Side-chain substitutions in a nanobody against GWCH70_0415

We start with a nanobody of 114 residues, sitting with all three CDR loops against a largely helical, acidic face of the UPF0435 protein GWCH70_0415, from Bacillales. Numbering runs sequentially along each chain.

The target: MDLSKKSAENVAYMVEKIKEKLKVLNFDAIKPSHFSEEWYDELKDIYEMVMRKNTFSPSEMQAIAEELGNLRKK

The starting nanobody: QVQLVESGGGLVQAEGSLRLSCLVSGDFSSNNFMGWYRQAPGKQREFVARINALKDEYYADSVRGRFTISKDNSKKTLYLQMGSLQPEDTAVYYCRLLYRGTYWGQGTQVTVSS

Here is the predicted structure of the unmutated complex.
Amino acid sequence: MDLSKKSAENVAYMVEKIKEKLKVLNFDAIKPSHFSEEWYDELKDIYEMVMRKNTFSPSEMQAIAEELGNLRKK
Amino acid sequence: QVQLVESGGGLVQAEGSLRLSCLVSGDFSSNNFMGWYRQAPGKQREFVARINALKDEYYADSVRGRFTISKDNSKKTLYLQMGSLQPEDTAVYYCRLLYRGTYWGQGTQVTVSS
């Protein structure tokens, strides 16, 4: 998977991997179709941070959920 | 409604420093991406730095090690500390907020003379 290339498939991949790792109820309602390529770099930044970290506090999980919400299509 | 106002630009000699500020007003959550972009004459606007809600910092290669982004949520202010400035850093610098859409400030001019 070459995430340096912007694509709808890479958006979907990143969203699903974030959801798998975090397993938070608010994330269950988030679907790949809610995201466009418009903010691909920002989504990739969240993805890389989530994949790098081993644990998340409740406040960190809330911050991530809100940032993902801000990246959704209007 | 959200509004962004940049300040702190100006004329500085090469190797000098400046600190830019971006004050955000209006109704918004602090859990967002904020960043700095710049546009030099005759060039496209380019990414400089951004910071997320967990305060992870991301930089363009051209500024890494010289610029530092930070934010103070209590003051609703985003900062860019620019050090070791060079003439190629001359540009209008824009603050951007990504909060259910994209908000831009009007920009602040930074001019670096040799």
């Amino acid at each position: 998977m070459d995430l340096s290339k912007k694509s709808a498939e890479n958006v979907a991949y990143m969203v699903e991997k974030i959801k798998e790792k975090l397993k938070v109820l608010n994330f269950d309602a988030i679907k790949p179709s809610h995201f466009s390529e418009e903010w691909y770099d920002e989504l990739k930044d969240i993805y890389e941070m989530v994949m790098r970290k081993n644990t998340f506090s409740p406040s960190e999980m809330q911050a991530i959920a809100e940032e993902l919400g801000n990246l959704r299509k209007k | 409604q959200v509004q962004l106002v940049e300040s702190g630009g100006g004329l500085v000699q090469a190797e000098g420093s400046l600190r830019l500020s971006c004050l955000v007003s209006g109704d918004f959550s602090s859990n967002n991406f904020m960043g700095w972009y710049r546009q030099a004459p005759g060039k496209q606007r380019e990414f400089v730095a951004r910071i997320n809600a967990l305060k992870d910092e991301y930089y363009a290669d051209s500024v890494r090690g010289r610029f530092t982004i930070s934010k103070d949520n209590s003051k609703k202010t985003l900062y860019l500390q620019m050090g070791s400035l060079q003439p190629e850093d001359t540009a209008v610098y824009y603050c951007r907020l990504l909060y259910r859409g994209t908000y831009w400030g009007q920009g602040t001019q930074v001019t670096v003379s040799s």

In CDR1, F33 rests among the target's E42, D45, I46 and E67. CDR2 reaches target residues including D45, M49 and R52, while CDR3 covers the target's W39, E42, N70 and L71. Every structure and every shift in binding we discuss comes from computation, not from experiment. Each mutant is made from the best design so far, which we call the parent, and is compared with it.

1. We begin in CDR2 with N52L, replacing an asparagine that only grazes the target's M49 and E67. Predicted binding is reduced, so we keep the parent. The mutant cannot be placed reliably on the target, which leaves us without contacts to explain the loss.

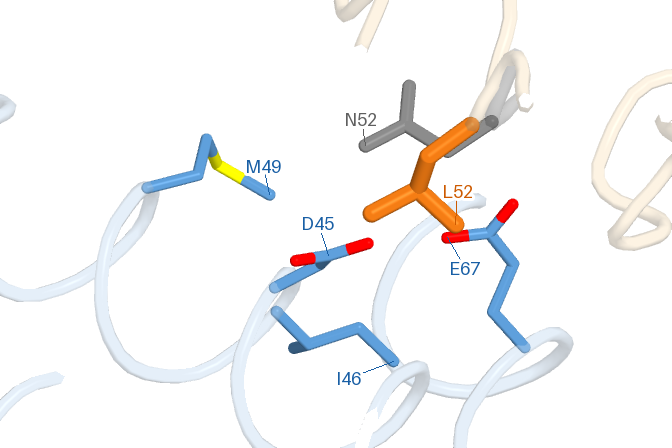
N52L is laid onto the parent's pose near D45, I46, M49 and E67, with the old side chain gray, the new one orange and target residues blue. Here and below, any dashes link polar atoms that lie close in one sampled model; the description keeps to bonds found in a majority of the models.

2. R50L replaces a CDR2 arginine that lies against the target's D41 and forms a salt bridge with its D45. This substitution is expected to reduce affinity. We have no trustworthy pose, but leucine cannot pair with a carboxylate, so the missing salt bridge is a plausible cost.

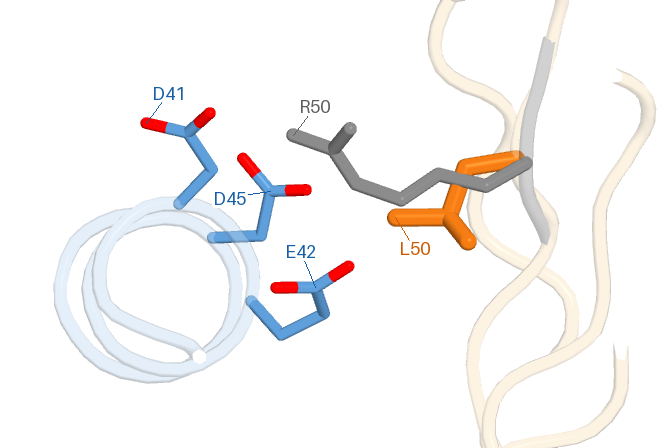
R50L is overlaid on the parent's pose beside target residues D41, E42 and D45.

3. Now to CDR1 and N32S, where the asparagine makes only glancing contact with the target's E67 and N70. Predicted binding is greatly improved, and this mutant becomes the parent. The serine hydrogen-bonds to N70. Next door, the binder's N31 gains a backbone-to-backbone hydrogen bond with E67, and its R50 and A53 settle against the target's E42 and A63, respectively. A compact hydroxyl side chain probably lets the loop seat more closely.

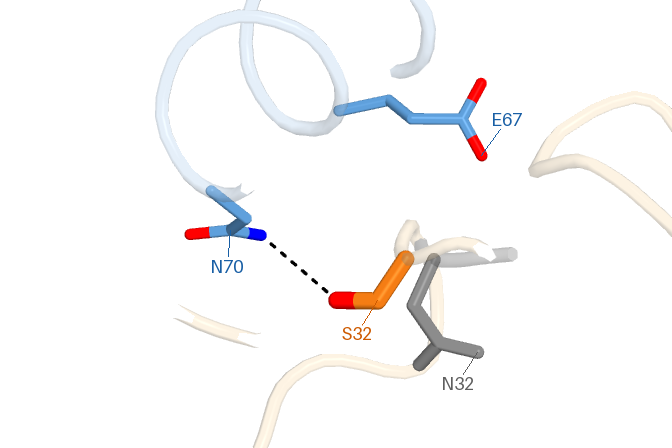
N32S is shown with target residues E67 and N70.

4. With S32 in place, we look at N52L again. The asparagine still scarcely reaches the target's M49 and E67. Here the substitution is expected to reduce affinity sharply, and it is set aside. No dependable pose emerges, so the structural cause remains open.

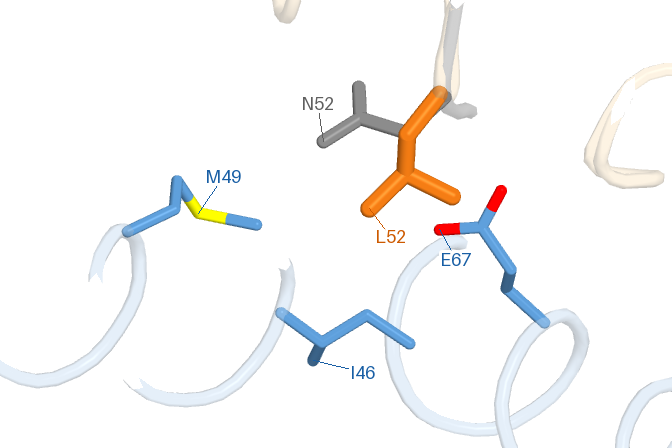
N52L is superimposed on the parent's pose near target residues I46, M49 and E67.

5. L54F puts an aromatic ring in CDR2, where leucine nestles against the target's M49, E60 and I64. Predicted binding is strongly reduced. Phenylalanine keeps those partners and adds the target's A63, but the binder's A53 loses its own contact with A63, and its N31 loses the backbone bond to the target's E67. The larger ring seems to make room for itself at its neighbours' expense.

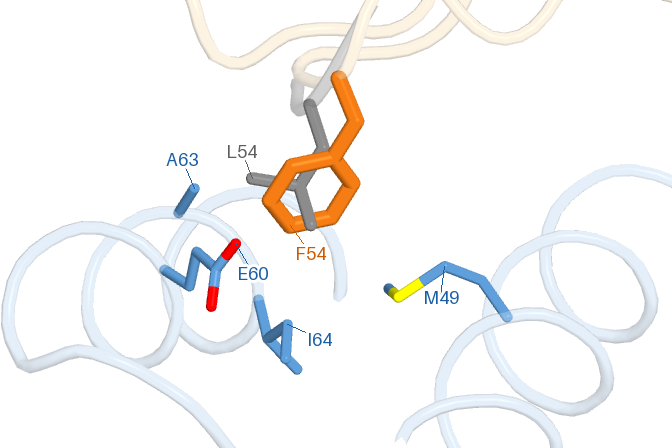
L54F appears among target residues M49, E60, A63 and I64.

6. Next is F33L in CDR1. The ring lies across the target's E42, D45, I46 and E67, and the residue's backbone hydrogen-bonds to E67. We see a large reduction in predicted binding. Leucine reaches only E42 and E67, and the binder's N31 loses its backbone bonds to the target's E67 and N70. Being hydrophobic is apparently not enough: the broad ring may both fill the site and steady the loop.

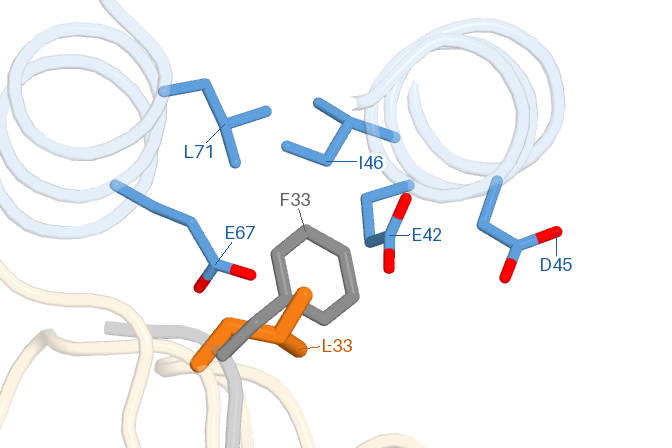
F33L is drawn with target residues E42, D45, I46, E67 and L71.

7. Y58K changes a CDR2 tyrosine that leans on the target's D45 and hydrogen-bonds to its backbone. The substitution is expected to enhance affinity, and we carry it forward. Lysine still lies against D45 and now forms a salt bridge with it. Elsewhere, the binder's F33 picks up the target's L71, and its N52 closes on the target's E67. The charge pairing plausibly outweighs the cost of approaching the target's positive R52.

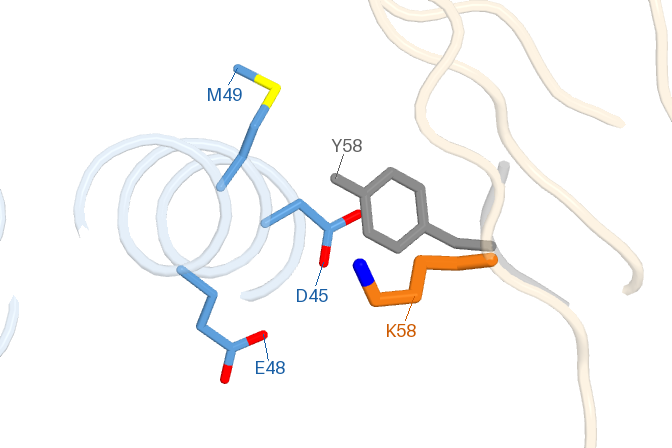
Y58K is shown beside target residues D45, E48 and M49.

8. F33R brings a positive charge to the position where phenylalanine contacts the target's E42, D45, I46, E67 and L71. Predicted binding is greatly reduced. Arginine does form salt bridges with D45 and E67, but it gives up the hydrophobic I46 and L71, and the binder's N31 and S32 lose their hydrogen bonds to the target's N70. Even among acidic residues, the shape of the ring seems to matter more than a complementary charge.

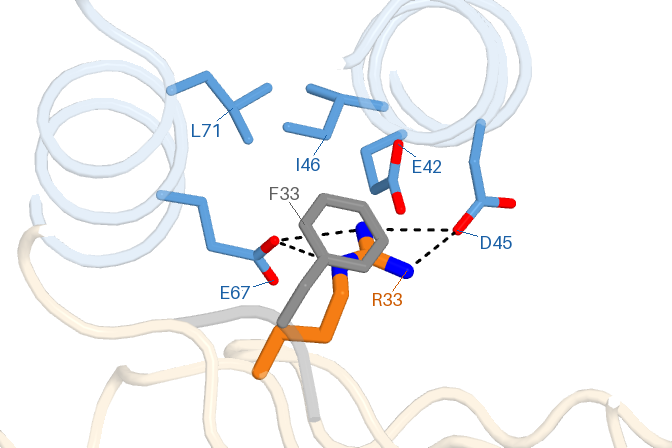
F33R appears with target residues E42, D45, I46, E67 and L71.

9. R50K exchanges one basic residue for another. In this parent, the arginine touches the target's D41 and E42 and pairs with D45. The exchange is expected to reduce affinity. Lysine makes salt bridges with both E42 and D45, yet the packing against D41 goes, as does the contact between the binder's F33 and the target's L71. Arginine's flat guanidinium group may supply a fit that charge alone cannot.

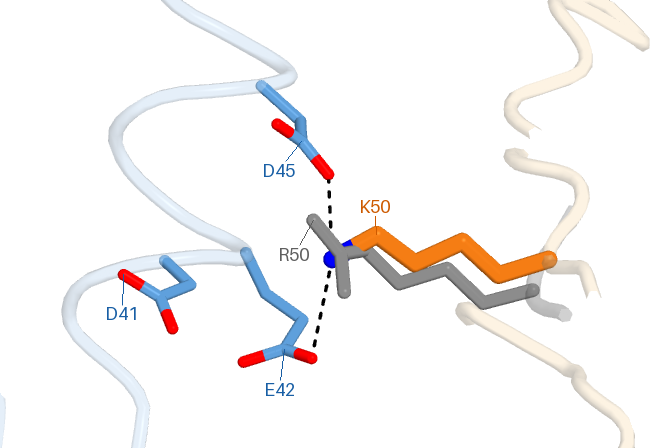
R50K is drawn beside target residues D41, E42 and D45.

10. Over in CDR3, G101E adds an acidic side chain where glycine only brushes the target's W39, N70 and K74. Predicted binding is essentially unchanged, and we keep the glycine. Glutamate makes little contact with W39 or K74 and forms no salt bridge, which suggests a position at the margin of the interface.

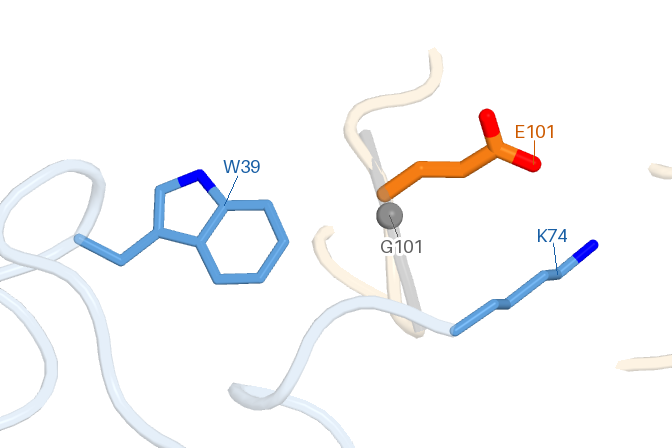
G101E is shown with target residues W39 and K74.

11. N52H replaces the CDR2 asparagine, which now rests against the target's E67. A marked reduction in affinity is expected. Histidine touches the target's M49 and E67 and hydrogen-bonds to the latter. But look at CDR1: the binder's N31 and F33 lose their backbone bonds to the target's N70 and E67, respectively. Accommodating the rigid ring may disturb the neighbouring loop by more than the local gains repay.

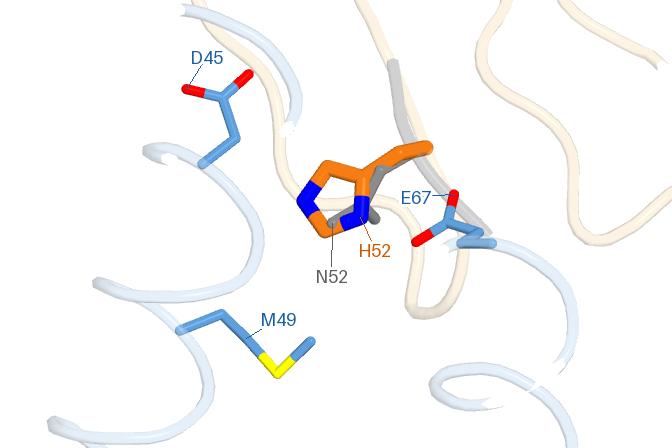
N52H appears near target residues D45, M49 and E67.

12. S32T adds a methyl group to the CDR1 serine that hydrogen-bonds to the target's N70. This leaves predicted binding about the same, and serine stays. Threonine only skims the target's E67 and N70, and the hydrogen bond is gone. That bond, then, is unlikely to be the whole reason serine does better than asparagine.

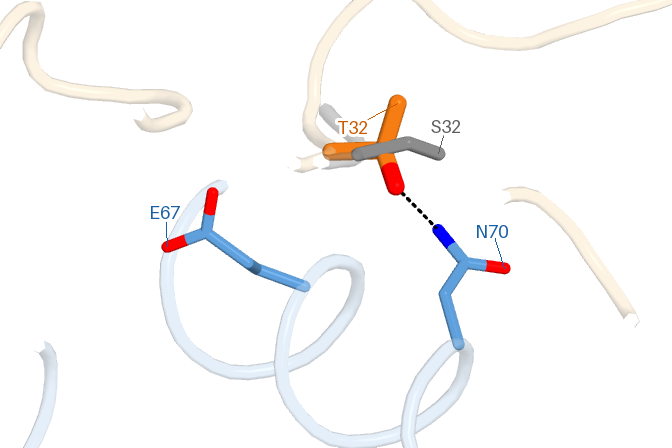
S32T is drawn with target residues E67 and N70.

13. R96L puts a hydrophobic residue in place of the CDR3 arginine that forms a salt bridge with the target's E42. Predicted binding is substantially reduced. Leucine finds the target's W39 instead, while the binder's N31, F33 and R50 each lose contact of some kind. The arginine probably helps anchor the nanobody, and the new packing seems a poor replacement.

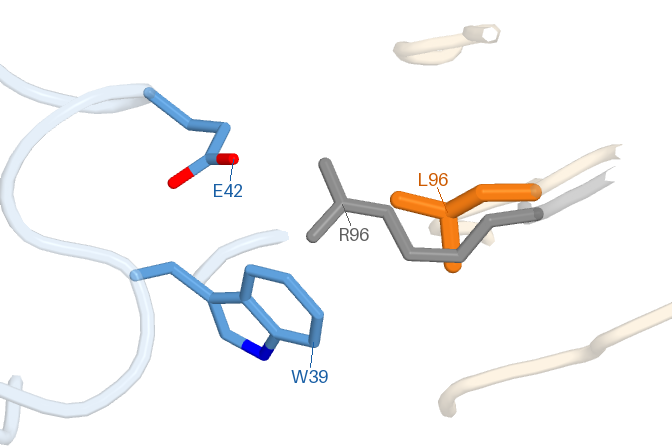
R96L is shown beside target residues W39 and E42.

14. With R50S, a short polar side chain replaces the arginine that contacts the target's D41, E42 and D45. This is expected to reduce affinity severely. Serine hardly reaches D45, and the binder's F33 comes away from the target's D45 and I46. Taken with leucine and lysine, this suggests that the site draws on arginine's reach, charge and shape together.

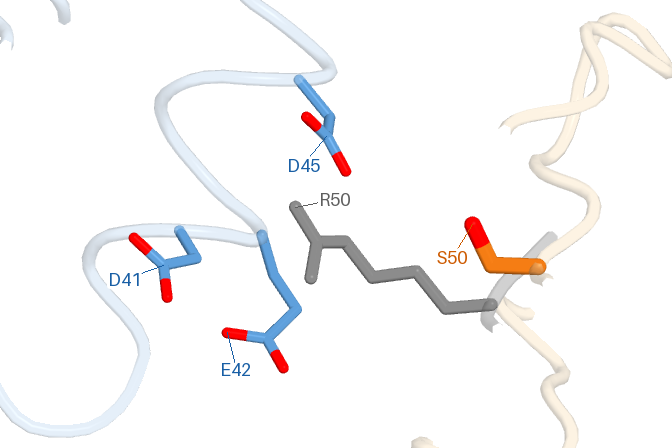
R50S appears with target residues D41, E42 and D45.

15. S32G removes the CDR1 side chain that hydrogen-bonds to the target's N70. The reduction in predicted binding is large. Glycine makes only faint contact with the target's E67 and N70, and the binder's F33 loses its backbone bond to E67. Threonine loses those same bonds without penalty, however, so a likelier explanation is that glycine leaves the loop too flexible.

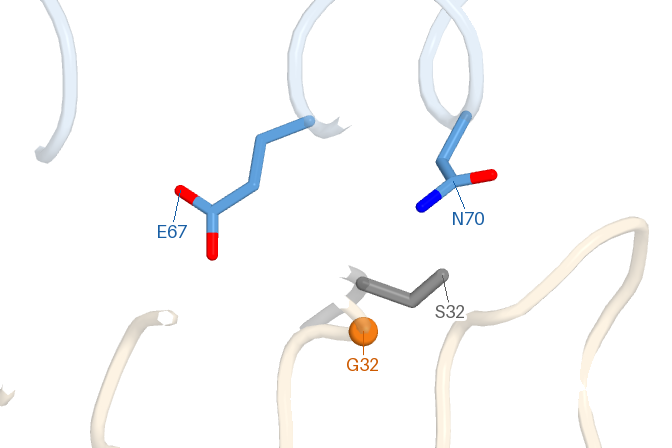
S32G is drawn near target residues E67 and N70.

16. R96D reverses the charge of the CDR3 residue paired with the target's E42. Predicted binding is reduced, and arginine stays. Aspartate makes no lasting contact with the target, as we might expect of an acid near an acid. Why it costs less than leucine is unclear, although here the binder's K58 gains a salt bridge to the target's E48 and its T102 a hydrogen bond to the target's W39.

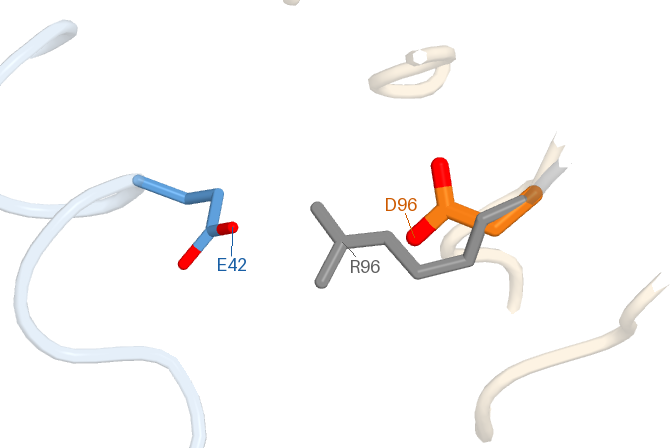
R96D is shown with target residue E42.

17. We return to N52L, on the parent carrying S32 and K58, where the asparagine lies against the target's E67. This time the substitution is expected to enhance affinity, and it is kept. Leucine fits against the target's I46, M49 and E67, while the ring of the binder's F33 withdraws from the target's D45, I46 and E67. Only Y58K separates this mutant from the fourth, so the predicted benefit depends on that substitution. Perhaps the lysine positions CDR2 so that leucine can use the hydrophobic patch.

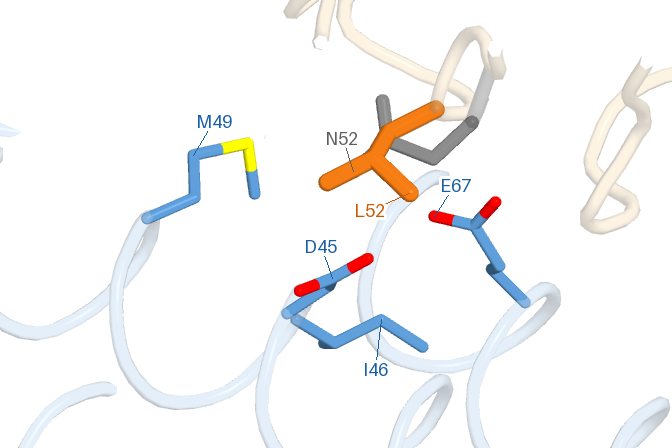
N52L appears among target residues D45, I46, M49 and E67.

18. L98V shortens a CDR3 side chain that touches the target's W39, E42 and L71. Predicted binding is improved, and we keep the valine. It holds on to W39 and L71 but leaves E42, and the binder's R100 gains a hydrogen bond to the target's N70. The smaller residue may preserve the useful hydrophobic contacts without crowding a charged group.

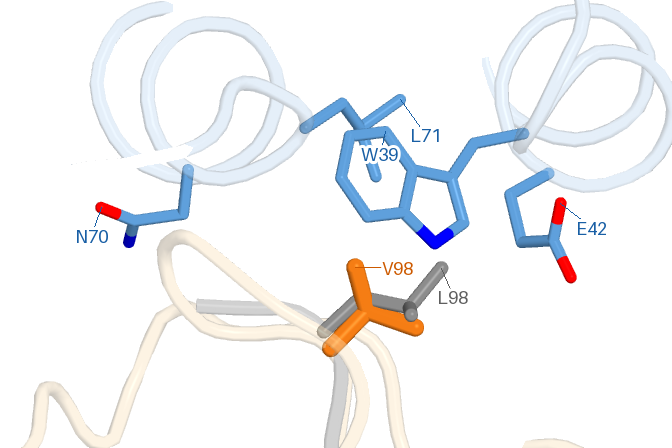
L98V is drawn with target residues W39, E42, N70 and L71.

The best design overall combines N32S, N52L, Y58K and L98V. Its predicted binding is greatly improved over the start, and its interface is modelled with confidence.

Its sequence: QVQLVESGGGLVQAEGSLRLSCLVSGDFSSNSFMGWYRQAPGKQREFVARILALKDEKYADSVRGRFTISKDNSKKTLYLQMGSLQPEDTAVYYCRLVYRGTYWGQGTQVTVSS

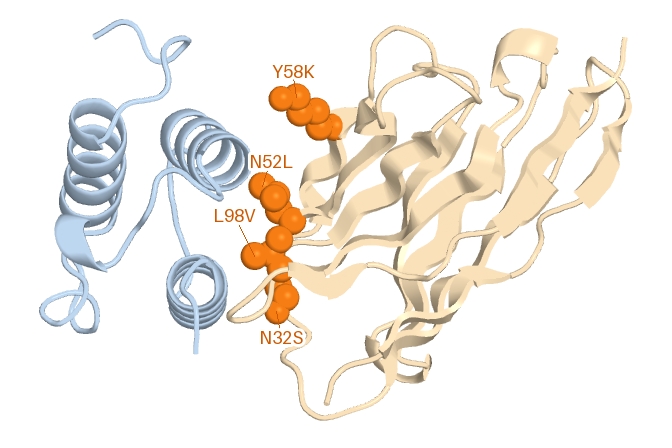
The whole final complex has the target in pale blue, the binder in pale orange and the side chains that differ from the start as orange spheres.

So what does this target want from a binder? The predictions favor positive side chains facing its acidic helix: the binder's R50 and K58 against the target's D45, and its R96 against the target's E42. In CDR1 they favor phenylalanine at 33 and a small hydroxyl-bearing residue, serine or threonine, at 32, with the loop's backbone close to the target's E67 and N70. The hydrophobic patches suit moderate aliphatic side chains: leucine at 54 against the target's M49 and I64, valine at 98 against its W39 and L71, and, once K58 is present, leucine at 52 against its I46 and M49.

On the binder, the predictions argue against histidine at 52, phenylalanine at 54, glycine or asparagine at 32, and giving up the ring at 33 or the arginines at 50 and 96. They favor side chains that fit without unseating their neighbours, and that fit can depend on what else the parent carries.